Student: I have two sequences here, numbered sequentially along each chain. The target is a beta-galactosidase from rosids, possibly just one domain of it: MSQSPEVRLSCEHGWHIAAINFASFGTPEGKCGTFTPGNCHADMLTIVKKACIGQDGCSIPISAAKLGDPCPGVVKRFVVEALCSE
The binder is a nanobody, and this is its starting sequence: QVQLQESGGGLVQAGGSLRLSCAASGTDFSLADLGWYRQAPGKERELVASISRGGSINYADSVKGRFTISRDNAKNTVYLQMNSLKPEDTAVYYCAVILSSSGPVKILEVYWGQGTQVTVSS

Co-folded model of the target and the binder:
Amino acid sequence: MSQSPEVRLSCEHGWHIAAINFASFGTPEGKCGTFTPGNCHADMLTIVKKACIGQDGCSIPISAAKLGDPCPGVVKRFVVEALCSE
Amino acid sequence: QVQLQESGGGLVQAGGSLRLSCAASGTDFSLADLGWYRQAPGKERELVASISRGGSINYADSVKGRFTISRDNAKNTVYLQMNSLKPEDTAVYYCAVILSSSGPVKILEVYWGQGTQVTVSS
């Protein structure tokens, strides 16, 4: 657990994570407000919401995403789009 | 598009040294947190070392005192100097680039390279 790969998502001081608009491990496409899954998509939305909603910041366990590799042999990235609110 | 290329892996005897490099294109490293991860067969990928855009460094306990992470923002390159290598260091080593936006909509992006194999023989 403590040695598992994690990445940190945080809001600015005084703000909390109010929503997760997009979360994917794979080959997502687009930019802020327009992210879509590409040909390779492990849906991370539930995992990220559970870890992060209502928090100032959270650590996201990437290892859980690796259990289901959506496209072996393809270089992948992780993308989260979140809304911070006062 | 961010692209990452790791290099410097190979076969080395226990007690030996290797220096890994990761060159990036499509991003400005001065705005990024950087890291090295490794994954041994049958194991989860684990963080080995990280260096923030502000220069804060962290190491996994298993590599402290033996490995050194550094960055050269002018070359968009991150390094891992690995000394006193042990057979348990055998793994594929991945560099990672972590980008976060500011403001009320947060975009967190983690990019990974394809990895470079490090094999430490006893």
Where does the nanobody sit?

Tutor: Mostly through CDR3, which runs beside the target's strands. In the starting model, the backbones of binder residues K106, L108 and V110 pair with target residues A82, V80 and F78, and P104 pairs with C84. The side chain of L108 rests on target V7 and L9, V110 on V7 and F78, and I107 on C32, F35 and E81. Binder E109 forms a salt bridge with target R77, and Y111 lies against that same arginine. Framework residues help at the edge: Y37 touches P5, E44 hydrogen-bonds to S4, W112 packs on I62 and Q114 on V75. The structures and the binding outcomes we discuss all come from computer prediction, not from experiments.

Student: So the start is our first template. Take a variant with three CDR3 changes: I107L, L108N and Y111K.

Tutor: It is predicted to impair binding badly, so the template stays. The model gives no trustworthy placement for the new side chains, so only the old contacts can guide us. One likely problem is L108N, which puts a polar side chain where leucine met nonpolar V7 and L9. The three changes came together, though, so the blame can't be divided.

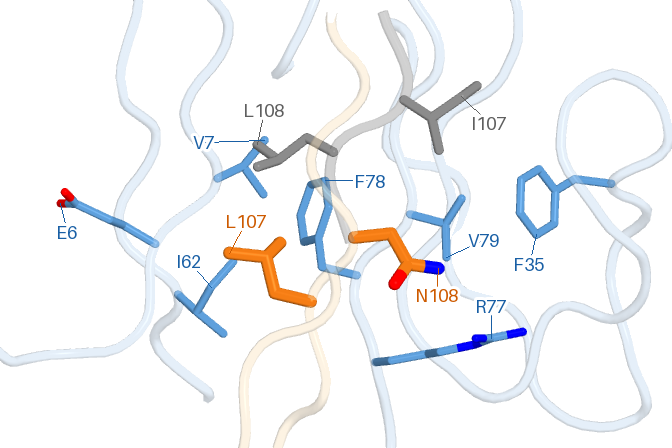
The changes I107L and L108N near target residues V7, F35 and F78, with old side chains gray, new ones orange and the target's residues blue. Here and below, any dashes link polar atoms that lie close in one sampled model; a bond that most other predictions lack is treated as absent in the text.

Student: What about K106A with I107T, also in CDR3?

Tutor: This pair is predicted to improve binding, and both changes enter the template. A106 gives up lysine's packing on target L9 but keeps the backbone pairing with A82. T107 still packs on C32 and E81, without I107's contact to F35. Nearby, E109 leaves its salt bridge with R77 and rests on F35 instead. Perhaps smaller side chains suit this stretch, but the contacts alone don't explain the gain.

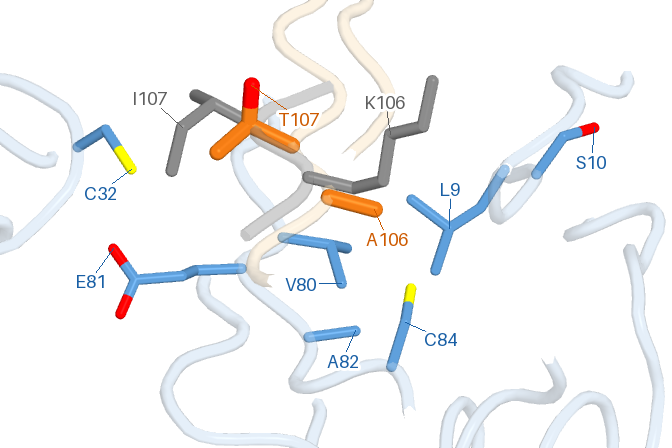
The changes K106A and I107T near target residues L9, C32, E81 and A82.

Student: Now D28I in CDR1 and L99F in CDR3, on that new template.

Tutor: Together they are predicted to impair binding, and neither is kept. Neither position has a steady contact with the target, before or after. Elsewhere, E109 regains its salt bridge with R77 and Y111 hydrogen-bonds to R77, while W112 stops packing on that residue. Those shifts don't account for the result, and we can't tell which change matters.

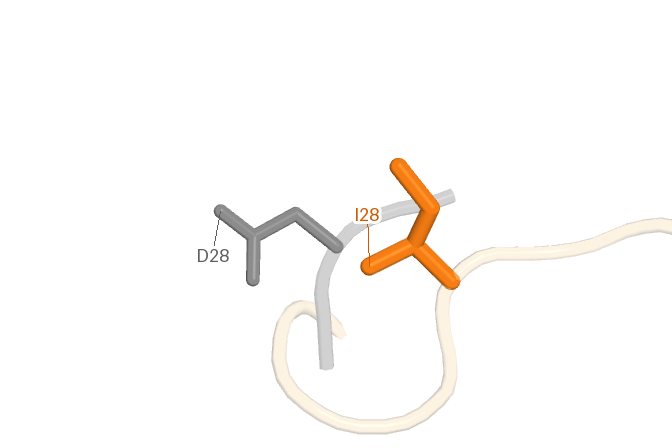
The change D28I, with no target residue close enough to be drawn.

Student: Next, G103Y and L108D.

Tutor: That variant is predicted to be very harmful, and the template is unchanged. In the template, G103 only grazes target E12 and C84, while L108 packs on V7, R8 and L9. The variant's own side chains can't be placed reliably. A plausible reason is that L108D brings a negative charge into a largely nonpolar spot, though the bulky tyrosine at 103 may contribute too.

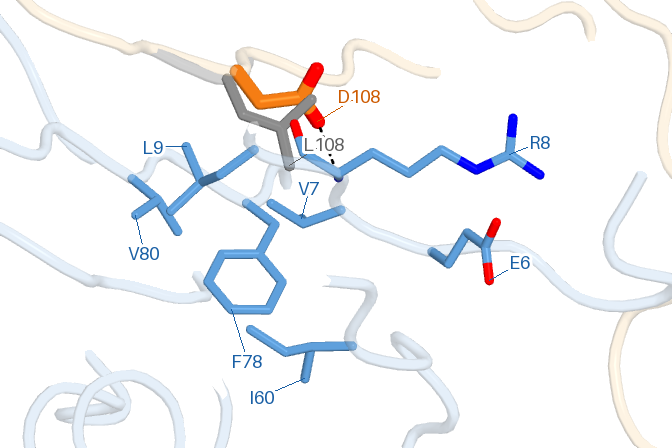
The change L108D near target residues V7, R8, L9 and V80.

Student: And A32S in CDR1 with S101R and S102T in CDR3?

Tutor: Harmless, by the predictions: binding comes out about the same, and the template is left as it was. Position 32 doesn't steadily touch the target with either residue. R101 lies loosely near S10 and C32, where S101 was near S10 alone. T102 packs on S10 and C11, where S102 packed on C11 and E12. Small shifts at the rim of the site seem to be tolerated.

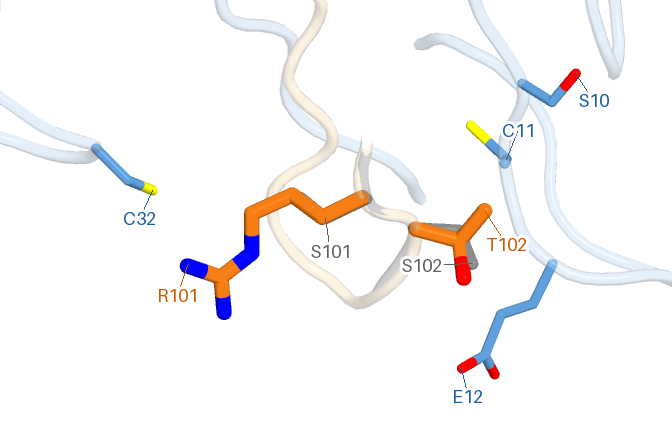
The changes S101R and S102T near target residues S10, C11, E12 and C32.

Student: Then E109L, V110Y and Y111V, three neighbours at once.

Tutor: Binding is predicted to be strongly impaired, so none is carried forward. L109 packs on R77 and no longer reaches F35 and V79, as E109 did. Y110 keeps valine's packing on V7 and F78 and its backbone pairing with F78, and V111 still packs on R77. One possible cause is that E109L removes a negative charge from the neighbourhood of a positive arginine, but the trio can't be separated.

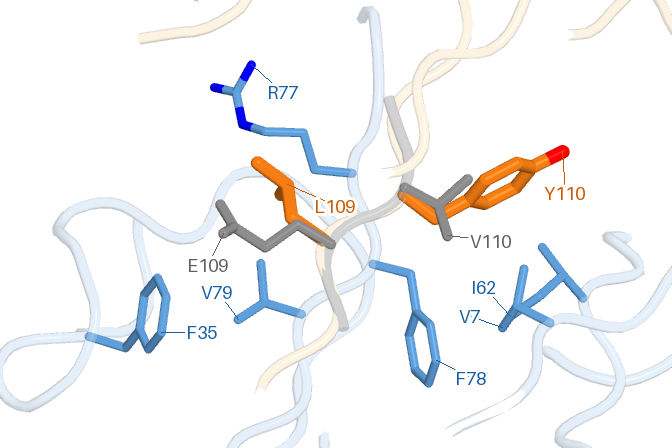
The changes E109L and V110Y near target residues V7, F35, R77 and F78.

Student: What do L34P in CDR1 and S100T with S101R in CDR3 do?

Tutor: They are predicted to be helpful, and all three join the template. P34, like L34, has no steady target contact. T100 comes loosely near R8, and R101 near S10 and C32. Further off, E44 gains packing on A65 and V110 on I62, while S102 loses C11, L108 loses R8 and W112 loses R77. With gains and losses this mixed, the contacts don't show which change helps.

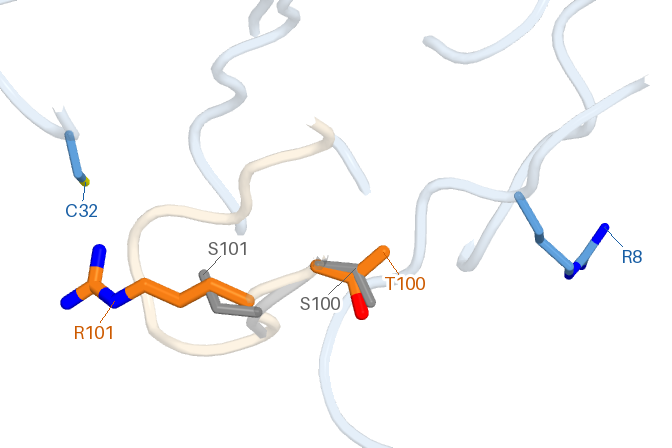
The changes S100T and S101R near target residues R8 and C32.

Student: With those in place, try A106G, L108F and V110R.

Tutor: This is predicted to be severely harmful, and the template stands. G106 keeps the backbone pairing with A82. F108 packs on E6, V7 and R8 but leaves L9. R110 keeps its backbone pairing with F78, yet its side chain rests on P5 instead of V7, I62 and F78. A charged side chain probably suits that nonpolar patch poorly, although the other two changes may share the blame.

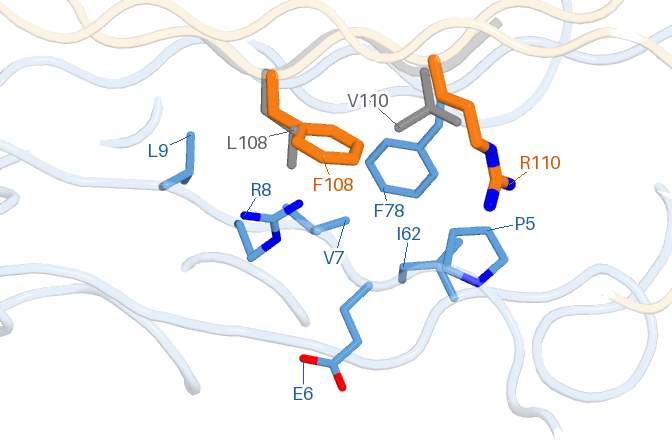
The changes L108F and V110R near target residues P5, V7, L9, I62 and F78.

Student: Two prolines next: I98P and V110P.

Tutor: Again, a large predicted loss of binding, and no change to the template. I98 packs on V7, and V110 packs on V7, I62 and F78 while its backbone pairs with F78. The variant has no dependable pose of its own. Proline lacks the backbone hydrogen other residues have, which may make it a poor choice within paired strands, but the model can't confirm that here.

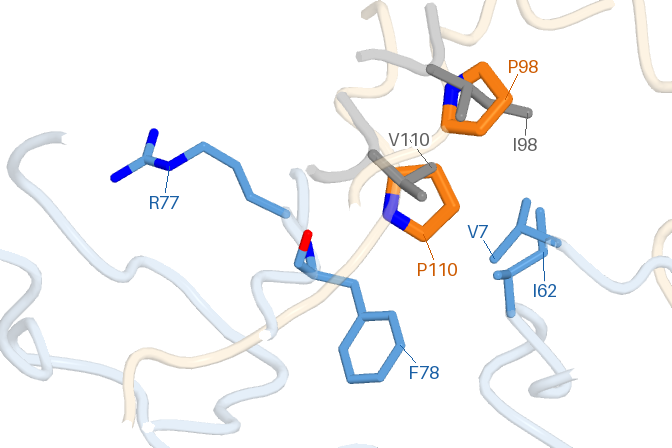
The changes I98P and V110P, laid onto the earlier design's pose, near target residues V7, I62, R77 and F78.

Student: Would larger side chains help, as in G103M with A106L?

Tutor: No, they are predicted to impair binding, so G103 and A106 remain. On paper the contacts grow: M103 packs on E12 and W15, and L106 packs on L9, S10, A82 and C84 while keeping the backbone pairing with A82. The extra bulk may cost more than the added packing returns, but the contacts themselves don't reveal why.

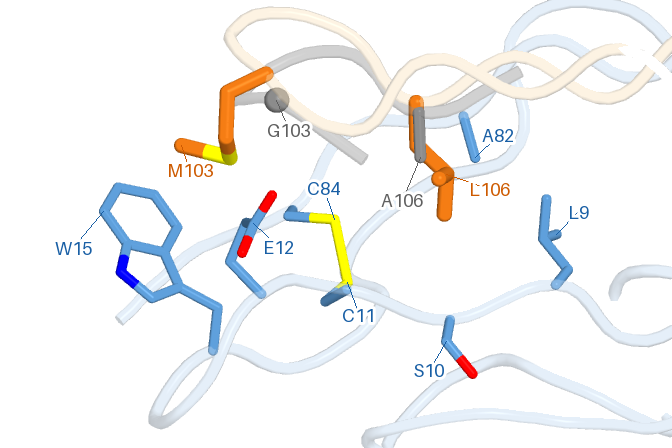
The changes G103M and A106L near target residues L9, E12, W15, A82 and C84.

Student: How about G54Y in CDR2, with L99F and S102T in CDR3?

Tutor: The trio is predicted to improve binding and is carried forward whole. Y54 and F99 make no steady target contact. T102 is easier to read: it packs on C11 and E12 and hydrogen-bonds to E12, where S102 only grazed S10 and E12. Also, E44 forms a salt bridge with K66, and L108 gains I60 and V80 while leaving L9. T102's added contact may contribute, but L99F and S102T each appeared earlier without a predicted gain, so company seems to matter.

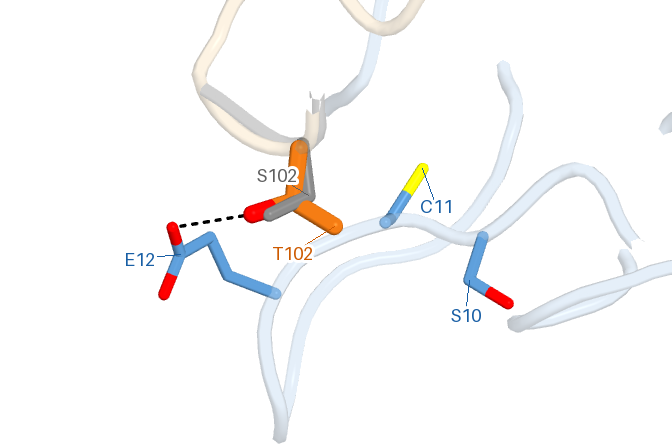
The change S102T near target residues S10, C11 and E12.

Student: On this template, G103S and V110L?

Tutor: The predicted effect is strongly harmful, and both are dropped. S103 gains a hydrogen bond to E12, and L110 packs on I62 and F78 where V110 packed on I62. Meanwhile E44 loses A65, and L108 loses I60 and V80. Leucine's extra size at 110 could be disturbing its neighbours, but G103S can't be ruled out.

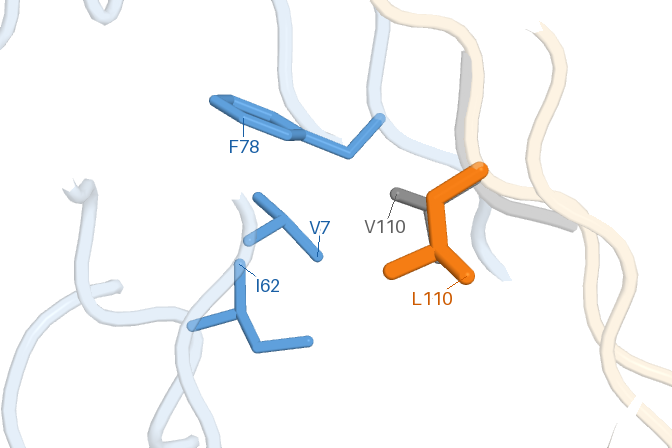
The change V110L near target residues V7, I62 and F78.

Student: Now R101H, P104Y and Y111D.

Tutor: Predicted to impair binding, though less drastically; the template is kept. H101 no longer approaches C32. Y104 adds packing on W15 to the backbone pairing with C84. D111 makes a salt bridge with R77 in place of tyrosine's packing, and E109 makes one too. Opposite charges attract, yet that evidently isn't enough here, and the contacts leave the loss unexplained.

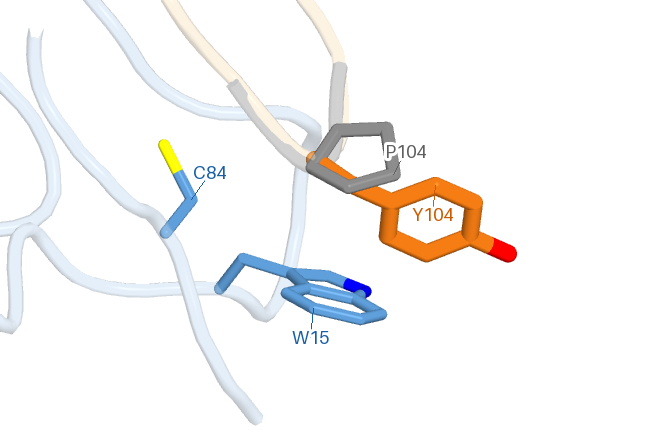
The change P104Y near target residues W15 and C84.

Student: And T102S with P104K?

Tutor: No real change is predicted, so the pair is harmless and the template stays. S102 swaps threonine's contacts with C11 and E12 for a hydrogen bond to the backbone of S10. K104 gains packing on W15 and keeps the backbone pairing with C84. Both residues are small or flexible enough, perhaps, to settle at this edge, or their effects may cancel.

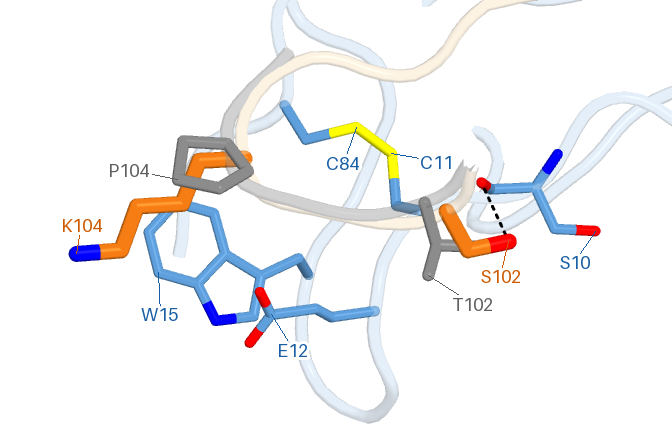
The changes T102S and P104K near target residues S10, C11, E12, W15 and C84.

Student: What of P104M, A106P and V110G?

Tutor: Binding is predicted to suffer heavily, and nothing is adopted. M104 packs on W15, and P106 on L9, A82 and C84; all three positions keep their backbone pairings. G110, however, has no side chain to pack on I62. E44 also loses A65 and K66, and L108 loses V80. The missing nonpolar side chain at 110 is one reasonable suspect among three changes.

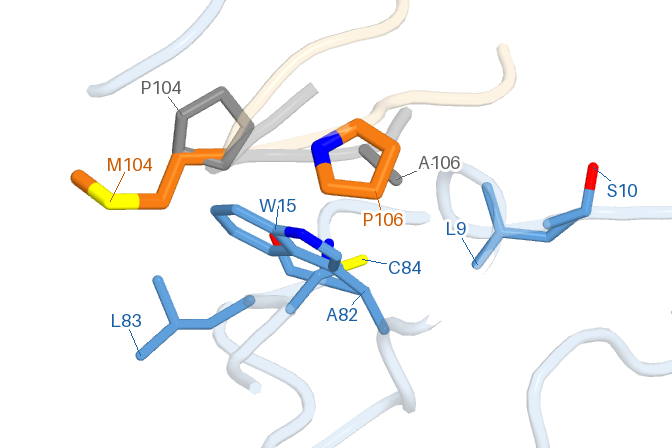
The changes P104M and A106P near target residues L9, W15, A82 and C84.

Student: Next, I98Y, P104Y and V105L.

Tutor: That variant is predicted to be very harmful, so the template holds. Y98 loses I98's packing on V7. Y104 and L105 both reach L83, and L105 keeps C32 and E81. But E44 loses its salt bridge with K66, L108 loses V80, and W112 loses its hydrogen bond to the backbone of I62. Tyrosine may be too large or too polar for position 98, though the effects can't be split.

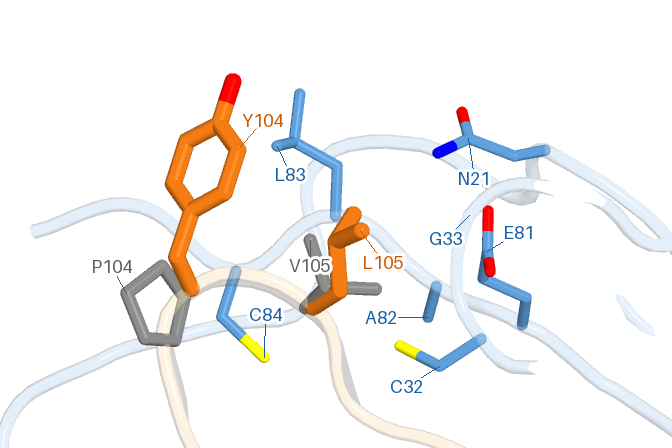
The changes P104Y and V105L near target residues C32, E81, L83 and C84.

Student: And T100V, R101V and Y111R?

Tutor: Binding is predicted to drop sharply, and the template is unaltered. V100 stays loosely near R8, while V101 has no steady contact. R111 still packs on R77 but brings a second positive charge close to it, and that repulsion is a likely contributor. E109 does regain its salt bridge with R77, while E44 loses K66 and L108 loses I60 and V80.

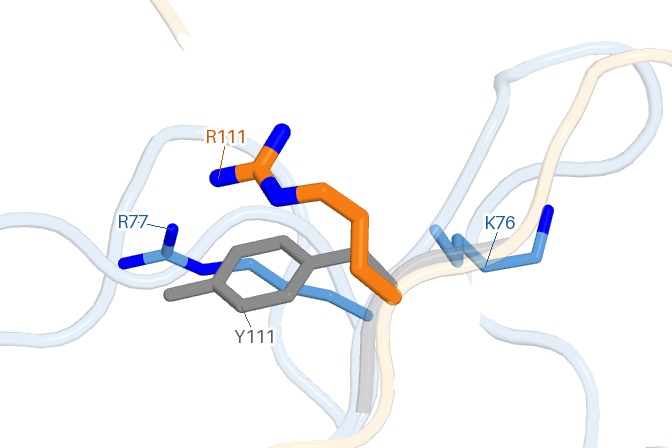
The change Y111R near target residues K76 and R77.

Student: Something gentler, then: I98M, P104A and V110I.

Tutor: Even so, it is predicted to impair binding badly, and the template remains. M98 still packs on V7, A104 gains W15, and I110 packs on V7, I62 and F78. Against that, L108 loses V80 and W112 loses its hydrogen bond to the backbone of I62. The slightly larger side chain at 110 might push neighbours aside, but the contacts don't settle it.

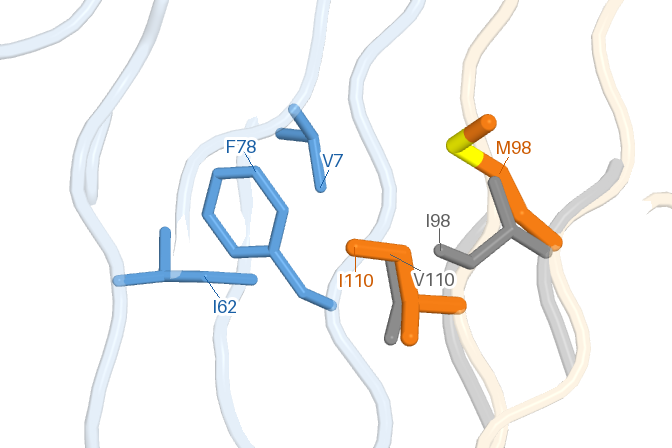
The changes I98M and V110I near target residues V7, I62 and F78.

Student: Which design is best overall, then?

Tutor: The template itself, which carries L34P, G54Y, L99F, S100T, S101R, S102T, K106A and I107T. It is predicted to bind far better than the start, though whether it really binds is unknown. Its sequence is: QVQLQESGGGLVQAGGSLRLSCAASGTDFSLADPGWYRQAPGKERELVASISRYGSINYADSVKGRFTISRDNAKNTVYLQMNSLKPEDTAVYYCAVIFTRTGPVATLEVYWGQGTQVTVSS

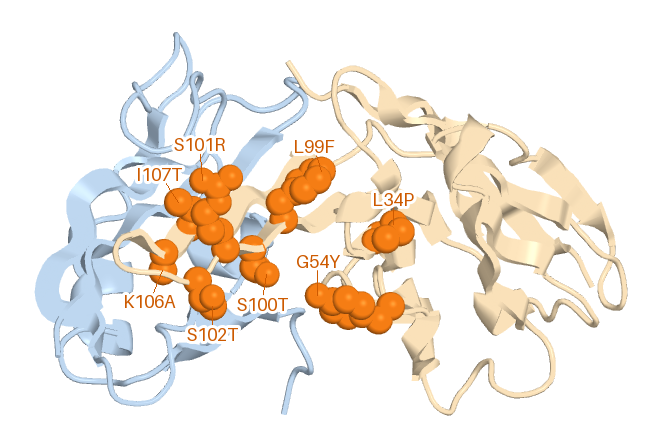
The whole final complex, with the target pale blue, the binder pale orange, and the side chains that differ from the start shown as orange spheres.

Student: What does this target seem to want from a binder?

Tutor: The predictions favor a CDR3 strand whose backbone pairs with target F78, V80, A82 and C84, with nonpolar side chains at the core. Leucine at 108 suits V7, I60 and V80; asparagine, aspartate and phenylalanine there all came in strongly harmful variants. Valine at 110 suits I62, and every replacement tried, whether larger, smaller, charged or proline, came with a large predicted loss. Isoleucine at 98, against V7, looks similar. Because those changes always had company, these are strong hints rather than proof.

Between them, small residues look favored: alanine at 106, threonine at 107 beside C32 and E81, and glycine at 103. Extra packing at 103 or 106 never came with a predicted gain. Position 102 accepts serine or threonine near C11 and E12, and 104 may have some freedom, since lysine was harmless there in one pairing.

Near R77, keep tyrosine at 111 and glutamate at 109, and avoid adding positive charge. An acid at 111 isn't a sure remedy, even with a salt bridge. At the edge, E44 suits K66, and W112 suits I62 and K76; neither was changed, so their value is inferred from contacts alone. Finally, L34P and G54Y came with predicted gains without touching the target, so contacts are a guide, not the whole explanation.